# Nanobody substitutions against a DUF3862 domain-containing protein

The target was a DUF3862 domain-containing protein from Gammaproteobacteria.

Target sequence: MKFKNVLFMLSAIMLLSACSKLTKDNYQQLEVGMSEGEVKAILGSADNCSQNIGTLTCVWGDEESKHIKVRFIADAAITFSNNGL

Starting nanobody, numbered sequentially along the chain: QLQLVESGGGLVQAGGSMRLSCAASGTDTNQILGWHRQAPGKQRELVARIARGRTLYDDSVKGRFTISRDNTKNTVYLQMNSLKVEDTAVYYCAAITLRITGLDPYWSQYWGQGTQVTVSS

A model of the two together, with the target as the first chain:
């Protein structure tokens, strides 16, 4: 009776999660010198960004689990790291 | 220590062309090289940069400006065509040098002294 509606909702949630661009292939496309916009073209919108003295740090995913982290200076990626890809 | 020396600025009529050069001494091949500009009363803004074949242009200069690099001379160029009065600014060469020592990457950003570009109508 209500079982199909619950299954639909669970499938929809899983499909939204499966749209994640946190993949090893996408990480390997990152290059030093990329702008924030160029990185977002590969990874999508960042989940969190913070500004620290001349450096912008953005995280895609959850910093405590699967993620990609990129640091920018003057709109240029200078370092990047990942976990759980 | 890295030094950056710009050249090629000056006065040009609107619609004209100009080429800026920036010679980097002591630079290795892993640098990100670029051009920024600062118009009177405005903050310094990125114009164009190049790293490992990847270029980026500010939207206001796309199709008019071209950045290029000569690795044999350790020099970066900015070819500026179809110049507009709004392109008037001091243009600065910039380099970002990324070094990996031990476990943590280390980076430095270097600036030239700037070269004036004035576009007259």
């Amino acid at each position: 009776m209500k079982f199909k509606n619950v299954l639909f909702m669970l499938s929809a949630i899983m499909l939204l999660s499966a749209c994640s661009k946190l993949t090893k292939d996408n990480y390997q496309q990152l290059e030093v010198g990329m702008s924030e916009g160029e990185v977002k073209a590969i990874l999508g919108s960042a989940d969190n960004c913070s500004q620290n003295i001349g450096t912008l740090t953005c995280v895609w995913g959850d910093e405590e689990s699967k993620h990609i982290k990129v640091r920018f200076i003057a709109d240029a990626a200078i370092t990047f790291s990942n976990n759980g890809l | 220590q890295l030094q950056l020396v710009e050249s090629g600025g000056g006065l040009v009529q609107a619609g004209g062309s100009m080429r800026l050069s920036c010679a980097a001494s002591g630079t290795d091949t892993n640098q990100i090289l670029g051009w920024h500009r600062q118009a009177p009363g405005k903050q310094r803004e990125l114009v164009a940069r190049i790293a490992r074949g990847r270029t980026l242009y500010d939207d206001s200069v796309k199709g008019r400006f071209t950045i290029s690099r000569d690795n044999t001379k350790n020099t970066v160029y900015l070819q500026m065509n179809s110049l507009k009065v709004e392109d008037t600014a001091v243009y600065y060469c910039a380099a970002i040098t990324l070094r990996i020592t031990g476990l943590d990457p280390y980076w430095s950003q270097y600036w030239g002294q700037g070269t004036q570009v004035t576009v007259s109508s």

None of these binders was made or assayed, so every structure and binding effect described is a prediction.

## 1. R52K

R52K, in CDR2, left predicted binding essentially unchanged. Arginine and lysine both only grazed the target's Val32, so exchanging one long, positive side chain for another apparently altered little. The starting design remained the reference, the best design so far and the basis for the next candidate.

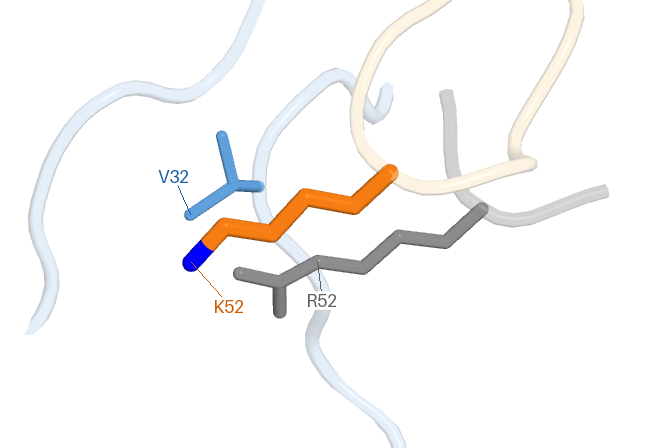
R52K beside target Val32, with the old side chain gray, the new one orange and the target blue. Each close-up shows one of several predicted models, with close polar atoms joined by dashes; the text counts only contacts that most of the models share.

## 2. I32L

The CDR1 substitution I32L scored level with the reference and was not kept. The binder's Ile32 lay at the edge of contact with target Ala76. The leucine could not be placed reliably, leaving its contacts unknown.

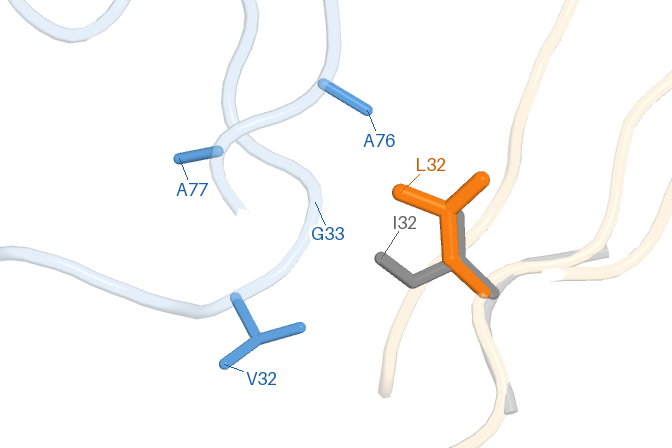
I32L laid onto the earlier design's pose, near target Val32, Gly33, Ala76 and Ala77.

## 3. Q109E

Q109E, in CDR3, was computed to be neutral, and Gln109 stayed. Neither side chain made a consistent contact with the target, which probably explains why the added negative charge mattered so little.

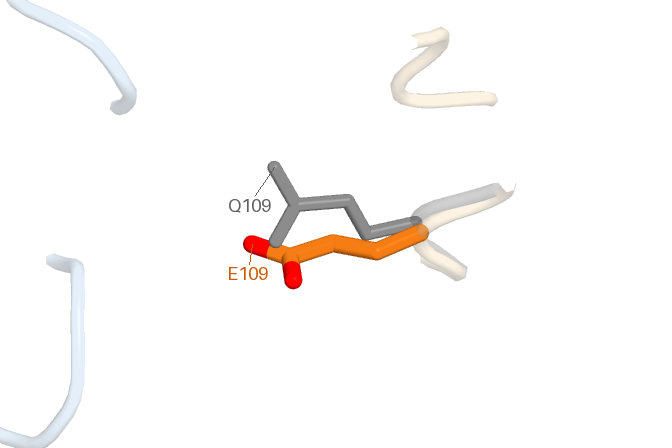
Q109E with the old binder laid onto the new pose and no target residue close enough to draw.

## 4. I32H

Predicted affinity fell with I32H, and the candidate was dropped. A polar ring may suit the space near target Ala76 less well than an aliphatic side chain, but the histidine's modelled position was too uncertain to confirm this.

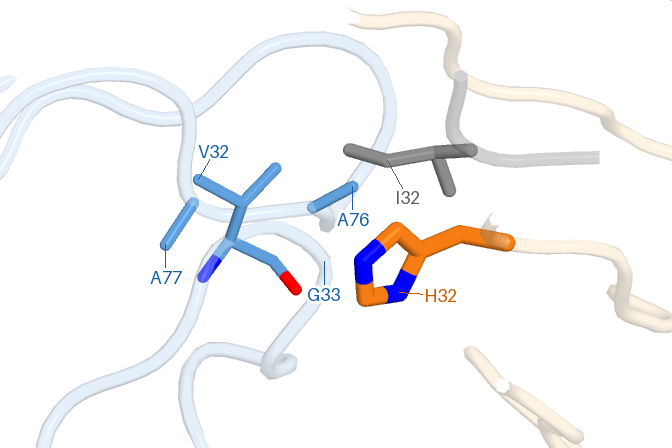
I32H near target Val32, Gly33, Ala76 and Ala77.

## 5. L98Y

L98Y, in CDR3, gave a predicted gain and became the reference. Tyrosine rested against target Ile78, as leucine had, but offered a broader, flatter surface. New packing appeared elsewhere: binder Ile32 met target Ile73, binder Ile100 met target Thr79, and binder Trp107 met target Gly54. The benefit may therefore have come from how the loops settled as a group.

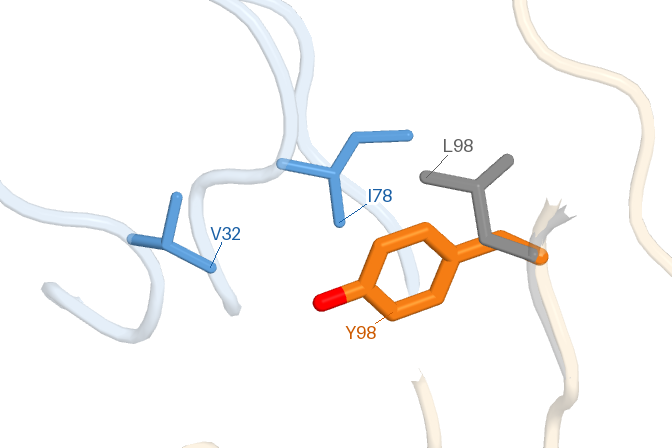
L98Y near target Val32 and Ile78, with the old binder laid onto the new pose.

## 6. R52I

R52I scored below the new reference and was set aside. The binder's Arg52 by now packed against target Val32, and so did isoleucine. Binder Arg54 and Trp107 even gained packing on target Glu31 and Thr55, respectively, so the contacts did not explain the loss. Isoleucine branches at its beta carbon, right next to the backbone, and that shape may have been awkward here.

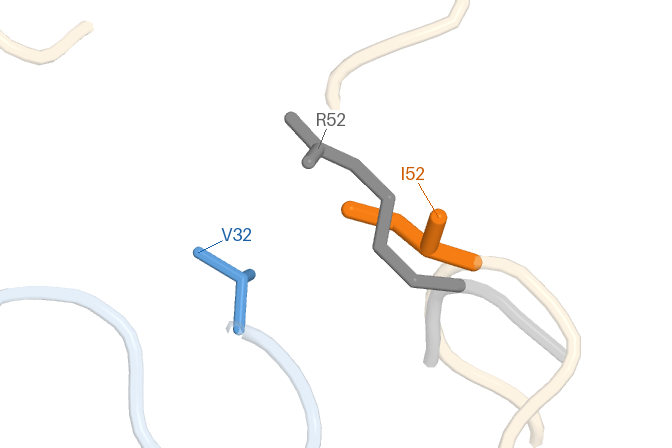
R52I beside target Val32.

## 7. R54K

Predicted affinity held steady with R54K, in CDR2, and Arg54 was retained. Arginine formed salt bridges with target Glu31 and Glu38 and lay against Gly33 and Met34. Lysine kept the Glu31 bridge and packed on Glu31 and Gly33, giving up the other partners. Meanwhile, binder Leu103 gained a backbone hydrogen bond to target Arg71, and binder Pro105 reached target Ile73. These additions may have compensated, or one salt bridge may have been enough.

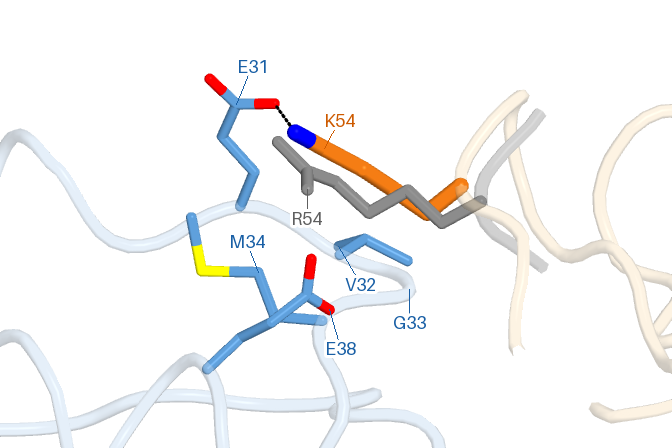
R54K among target Glu31, Val32, Gly33, Met34 and Glu38.

## 8. R52A

R52A was computed to be favorable and joined L98Y in the reference. Alanine preserved the packing on target Val32 with just a methyl group, suggesting that the rest of the flexible, charged arginine was unnecessary. Binder Arg54 also gained packing on target Glu31, but the unfavorable R52I had produced that contact too, so it could not explain the gain alone.

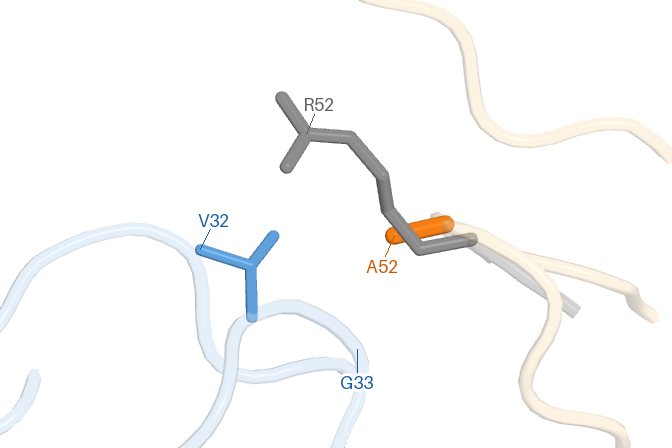
R52A beside target Val32 and Gly33.

## 9. L103T

The CDR3 substitution L103T made no appreciable difference to predicted binding and was not adopted. Both residues hydrogen-bonded to target Arg71 through their backbone, an interaction that can survive a change of side chain.

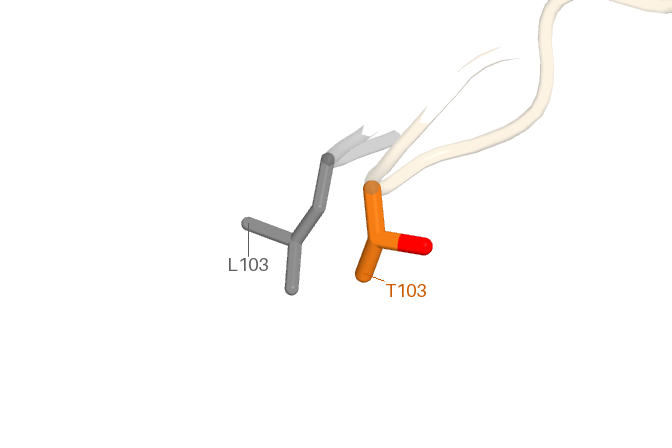
L103T, with no target residue near enough to be drawn.

## 10. A52V

A52V brought a predicted loss, so Ala52 stayed. Valine still packed on target Val32, but binder Ile32 traded target Ile73 for Ile78, and binder Pro105 picked up target Thr79. Valine is beta-branched like isoleucine, and the two results together suggested that bulk close to this stretch of backbone disturbed the binder's seating.

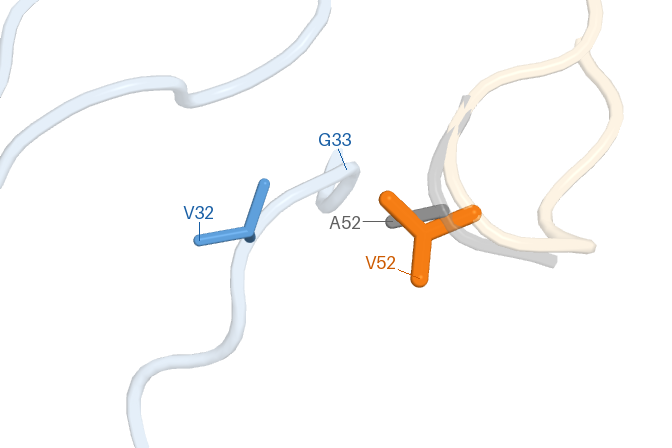
A52V beside target Val32 and Gly33.

## 11. W107F

W107F, in CDR3, scored about the same as the reference, which kept Trp107. Tryptophan packed on target Gly54 and Ile73 and hydrogen-bonded to the backbone of target Ile53. Phenylalanine, lacking the ring NH, retained only the packing. The aromatic surface thus seemed to matter more than the hydrogen bond.

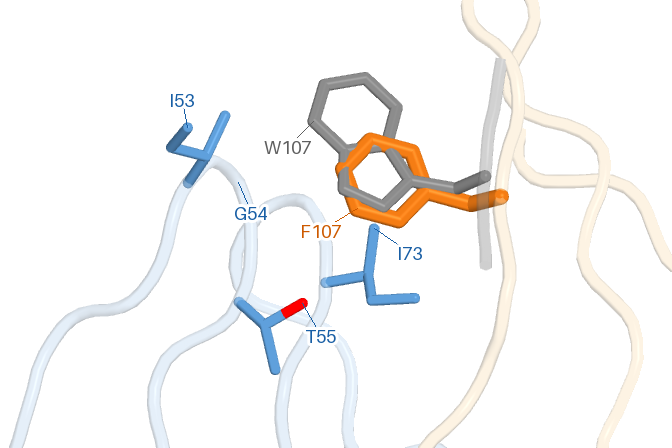
W107F with target Ile53, Gly54, Thr55 and Ile73.

## 12. R49S

Predicted binding was far weaker with R49S, in CDR2, and the substitution was discarded. Arg49 had hydrogen-bonded to the target backbone at Gly33 and Asp75 while resting on Ala76. Arginine's guanidinium group can donate to several carbonyls at once, whereas serine is too short to span them. The serine had no dependable placement in the model, but losing this anchor was the likely cause.

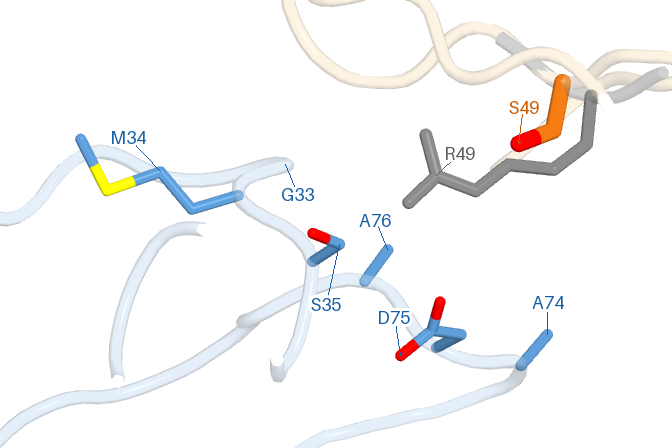
R49S near target Gly33, Met34, Ser35, Ala74, Asp75 and Ala76.

## 13. P105L

Predicted affinity rose with P105L, in CDR3, which was carried forward alongside L98Y and R52A. Proline and leucine both packed on target Arg71 and Ile73, so no new partner accounted for the gain. Leucine may have fitted more closely against Ile73 and the hydrocarbon stem of Arg71, or removing proline's backbone constraint may have helped it settle there.

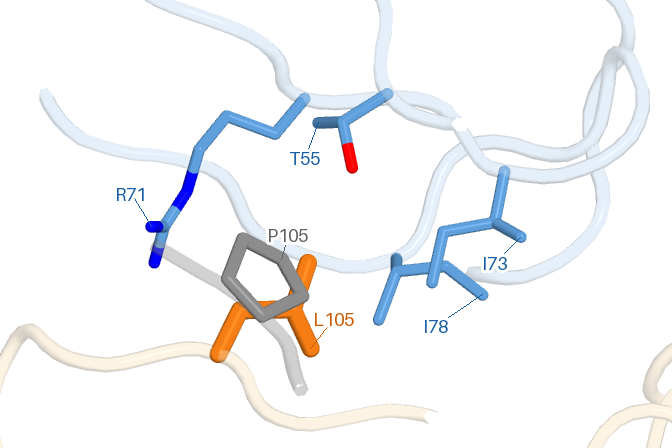
P105L with target Thr55, Arg71, Ile73 and Ile78.

## 14. L56H

L56H, in CDR2, was computed to be unfavorable and was not kept. Leucine lay against target Asp75, whereas histidine packed on target Ser35 and hydrogen-bonded to Glu38. Binder Ile32 also lost its contact with target Ala74. Polar groups must shed water to pair up, so the new hydrogen bond may have returned too little to offset the lost packing.

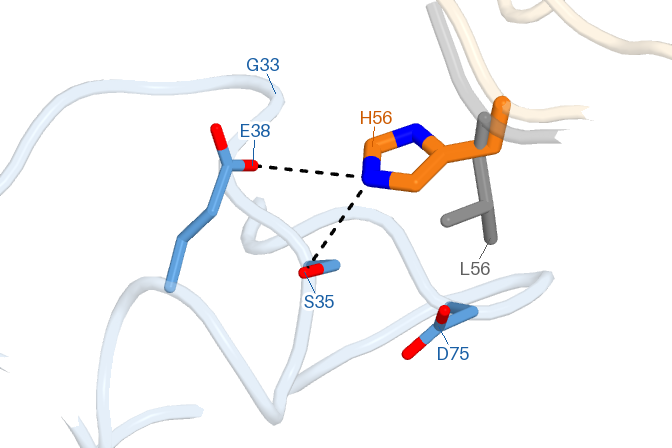
L56H among target Gly33, Ser35, Glu38 and Asp75.

## 15. A52G

With A52G, predicted affinity fell, and the reference kept alanine. Glycine only brushed target Val32, and packing was lost elsewhere: binder Ile32 from target Ala74, binder Arg54 from target Glu31, and binder Ile100 from target Ile78. Alanine's methyl group probably supplied useful contact and kept the loop less flexible.

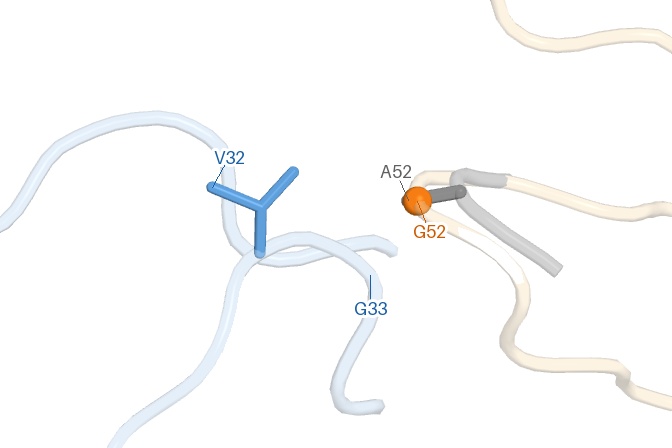
A52G beside target Val32 and Gly33.

## 16. A51Y

A51Y, in CDR2, scored below the reference and was dropped. Alanine skimmed target Val32, Gly33 and Ala76, while tyrosine pressed against these and Ile78. Binder Leu105 also reached target Thr55, and binder Trp107 gained packing on target Ile53 and a hydrogen bond to its backbone. However, the contacts lost by binder Ile32, Arg54 and Ile100 with A52G disappeared here too. The large ring may have made its own contacts by pushing the binder out of a better fit.

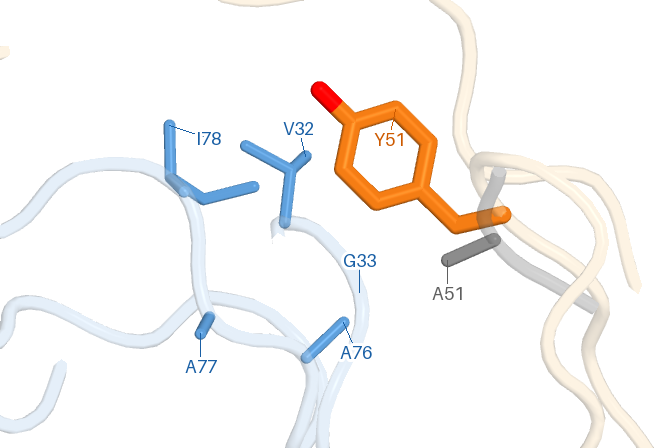
A51Y with target Val32, Gly33, Ala76, Ala77 and Ile78.

## 17. L105Q

L105Q caused a large predicted loss, and Leu105 stayed. Glutamine gave up leucine's packing on target Arg71 and Ile73, instead touching and hydrogen-bonding to Thr79. Binder Leu103 lost its backbone hydrogen bond to target Arg71, and binder Arg54 its packing on target Glu31. Since glutamine also lacks proline's constraint, leucine's advantage probably depended on its nonpolar side chain.

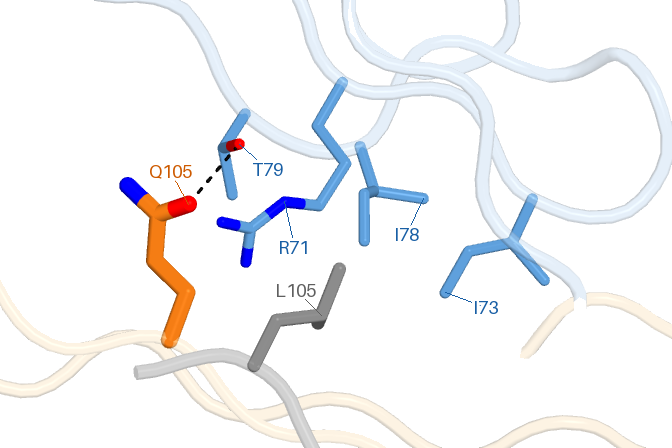
L105Q with target Arg71, Ile73, Ile78 and Thr79.

## 18. I96Q

I96Q, in CDR3, left predicted affinity about where it was and was not adopted. Both residues packed on target Ile73, and binder Trp107 gained packing on target Thr55. Glutamine's methylene groups may have stood in for isoleucine adequately here.

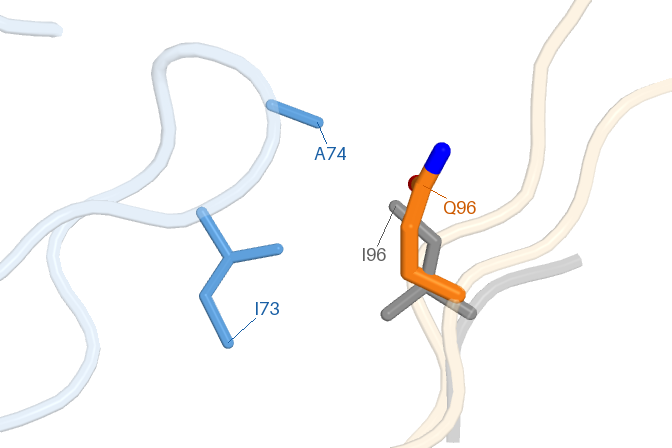
I96Q beside target Ile73 and Ala74.

## The final design and what the predictions favor

The best design in the series was candidate 13, carrying R52A/L98Y/P105L. Its predicted binding was far stronger than the starting design's, and its interface was modelled with moderate confidence.

Final sequence: QLQLVESGGGLVQAGGSMRLSCAASGTDTNQILGWHRQAPGKQRELVARIAAGRTLYDDSVKGRFTISRDNTKNTVYLQMNSLKVEDTAVYYCAAITYRITGLDLYWSQYWGQGTQVTVSS

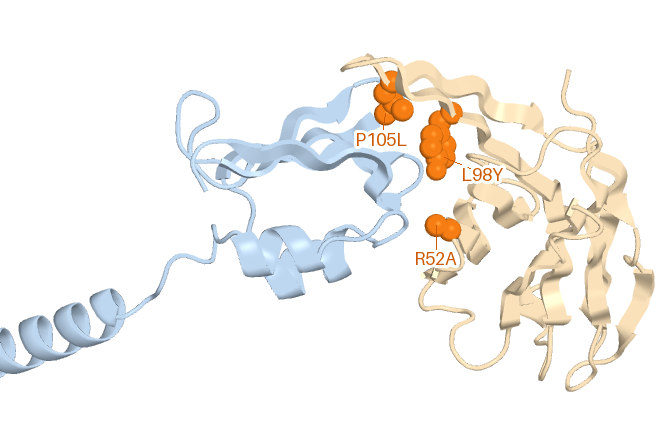
The final complex, with the target pale blue, the binder pale orange and the R52A/L98Y/P105L side chains as orange spheres.

In the binder's CDR2, the predictions favored Arg49, which in the final model hydrogen-bonded to the target backbone at Gly33, Ala74 and Asp75. They preferred alanine at position 52 against target Val32, and leucine over histidine at 56. Either arginine or lysine served at 54, facing target Glu31.

Against the target's Ile73, Ile78 and neighboring strand residues, they favored nonpolar and aromatic surfaces, especially binder Tyr98 and Leu105. Binder Ile32, Ile96, Ile100 and Trp107 completed the packing, with glutamine tolerated at 96 and phenylalanine at 107.

The largest predicted penalties came from serine at binder position 49 and glutamine at 105. The predictions also argued against glycine or beta-branched residues at 52, tyrosine at 51, and histidine at 32 or 56, even where such residues added contacts.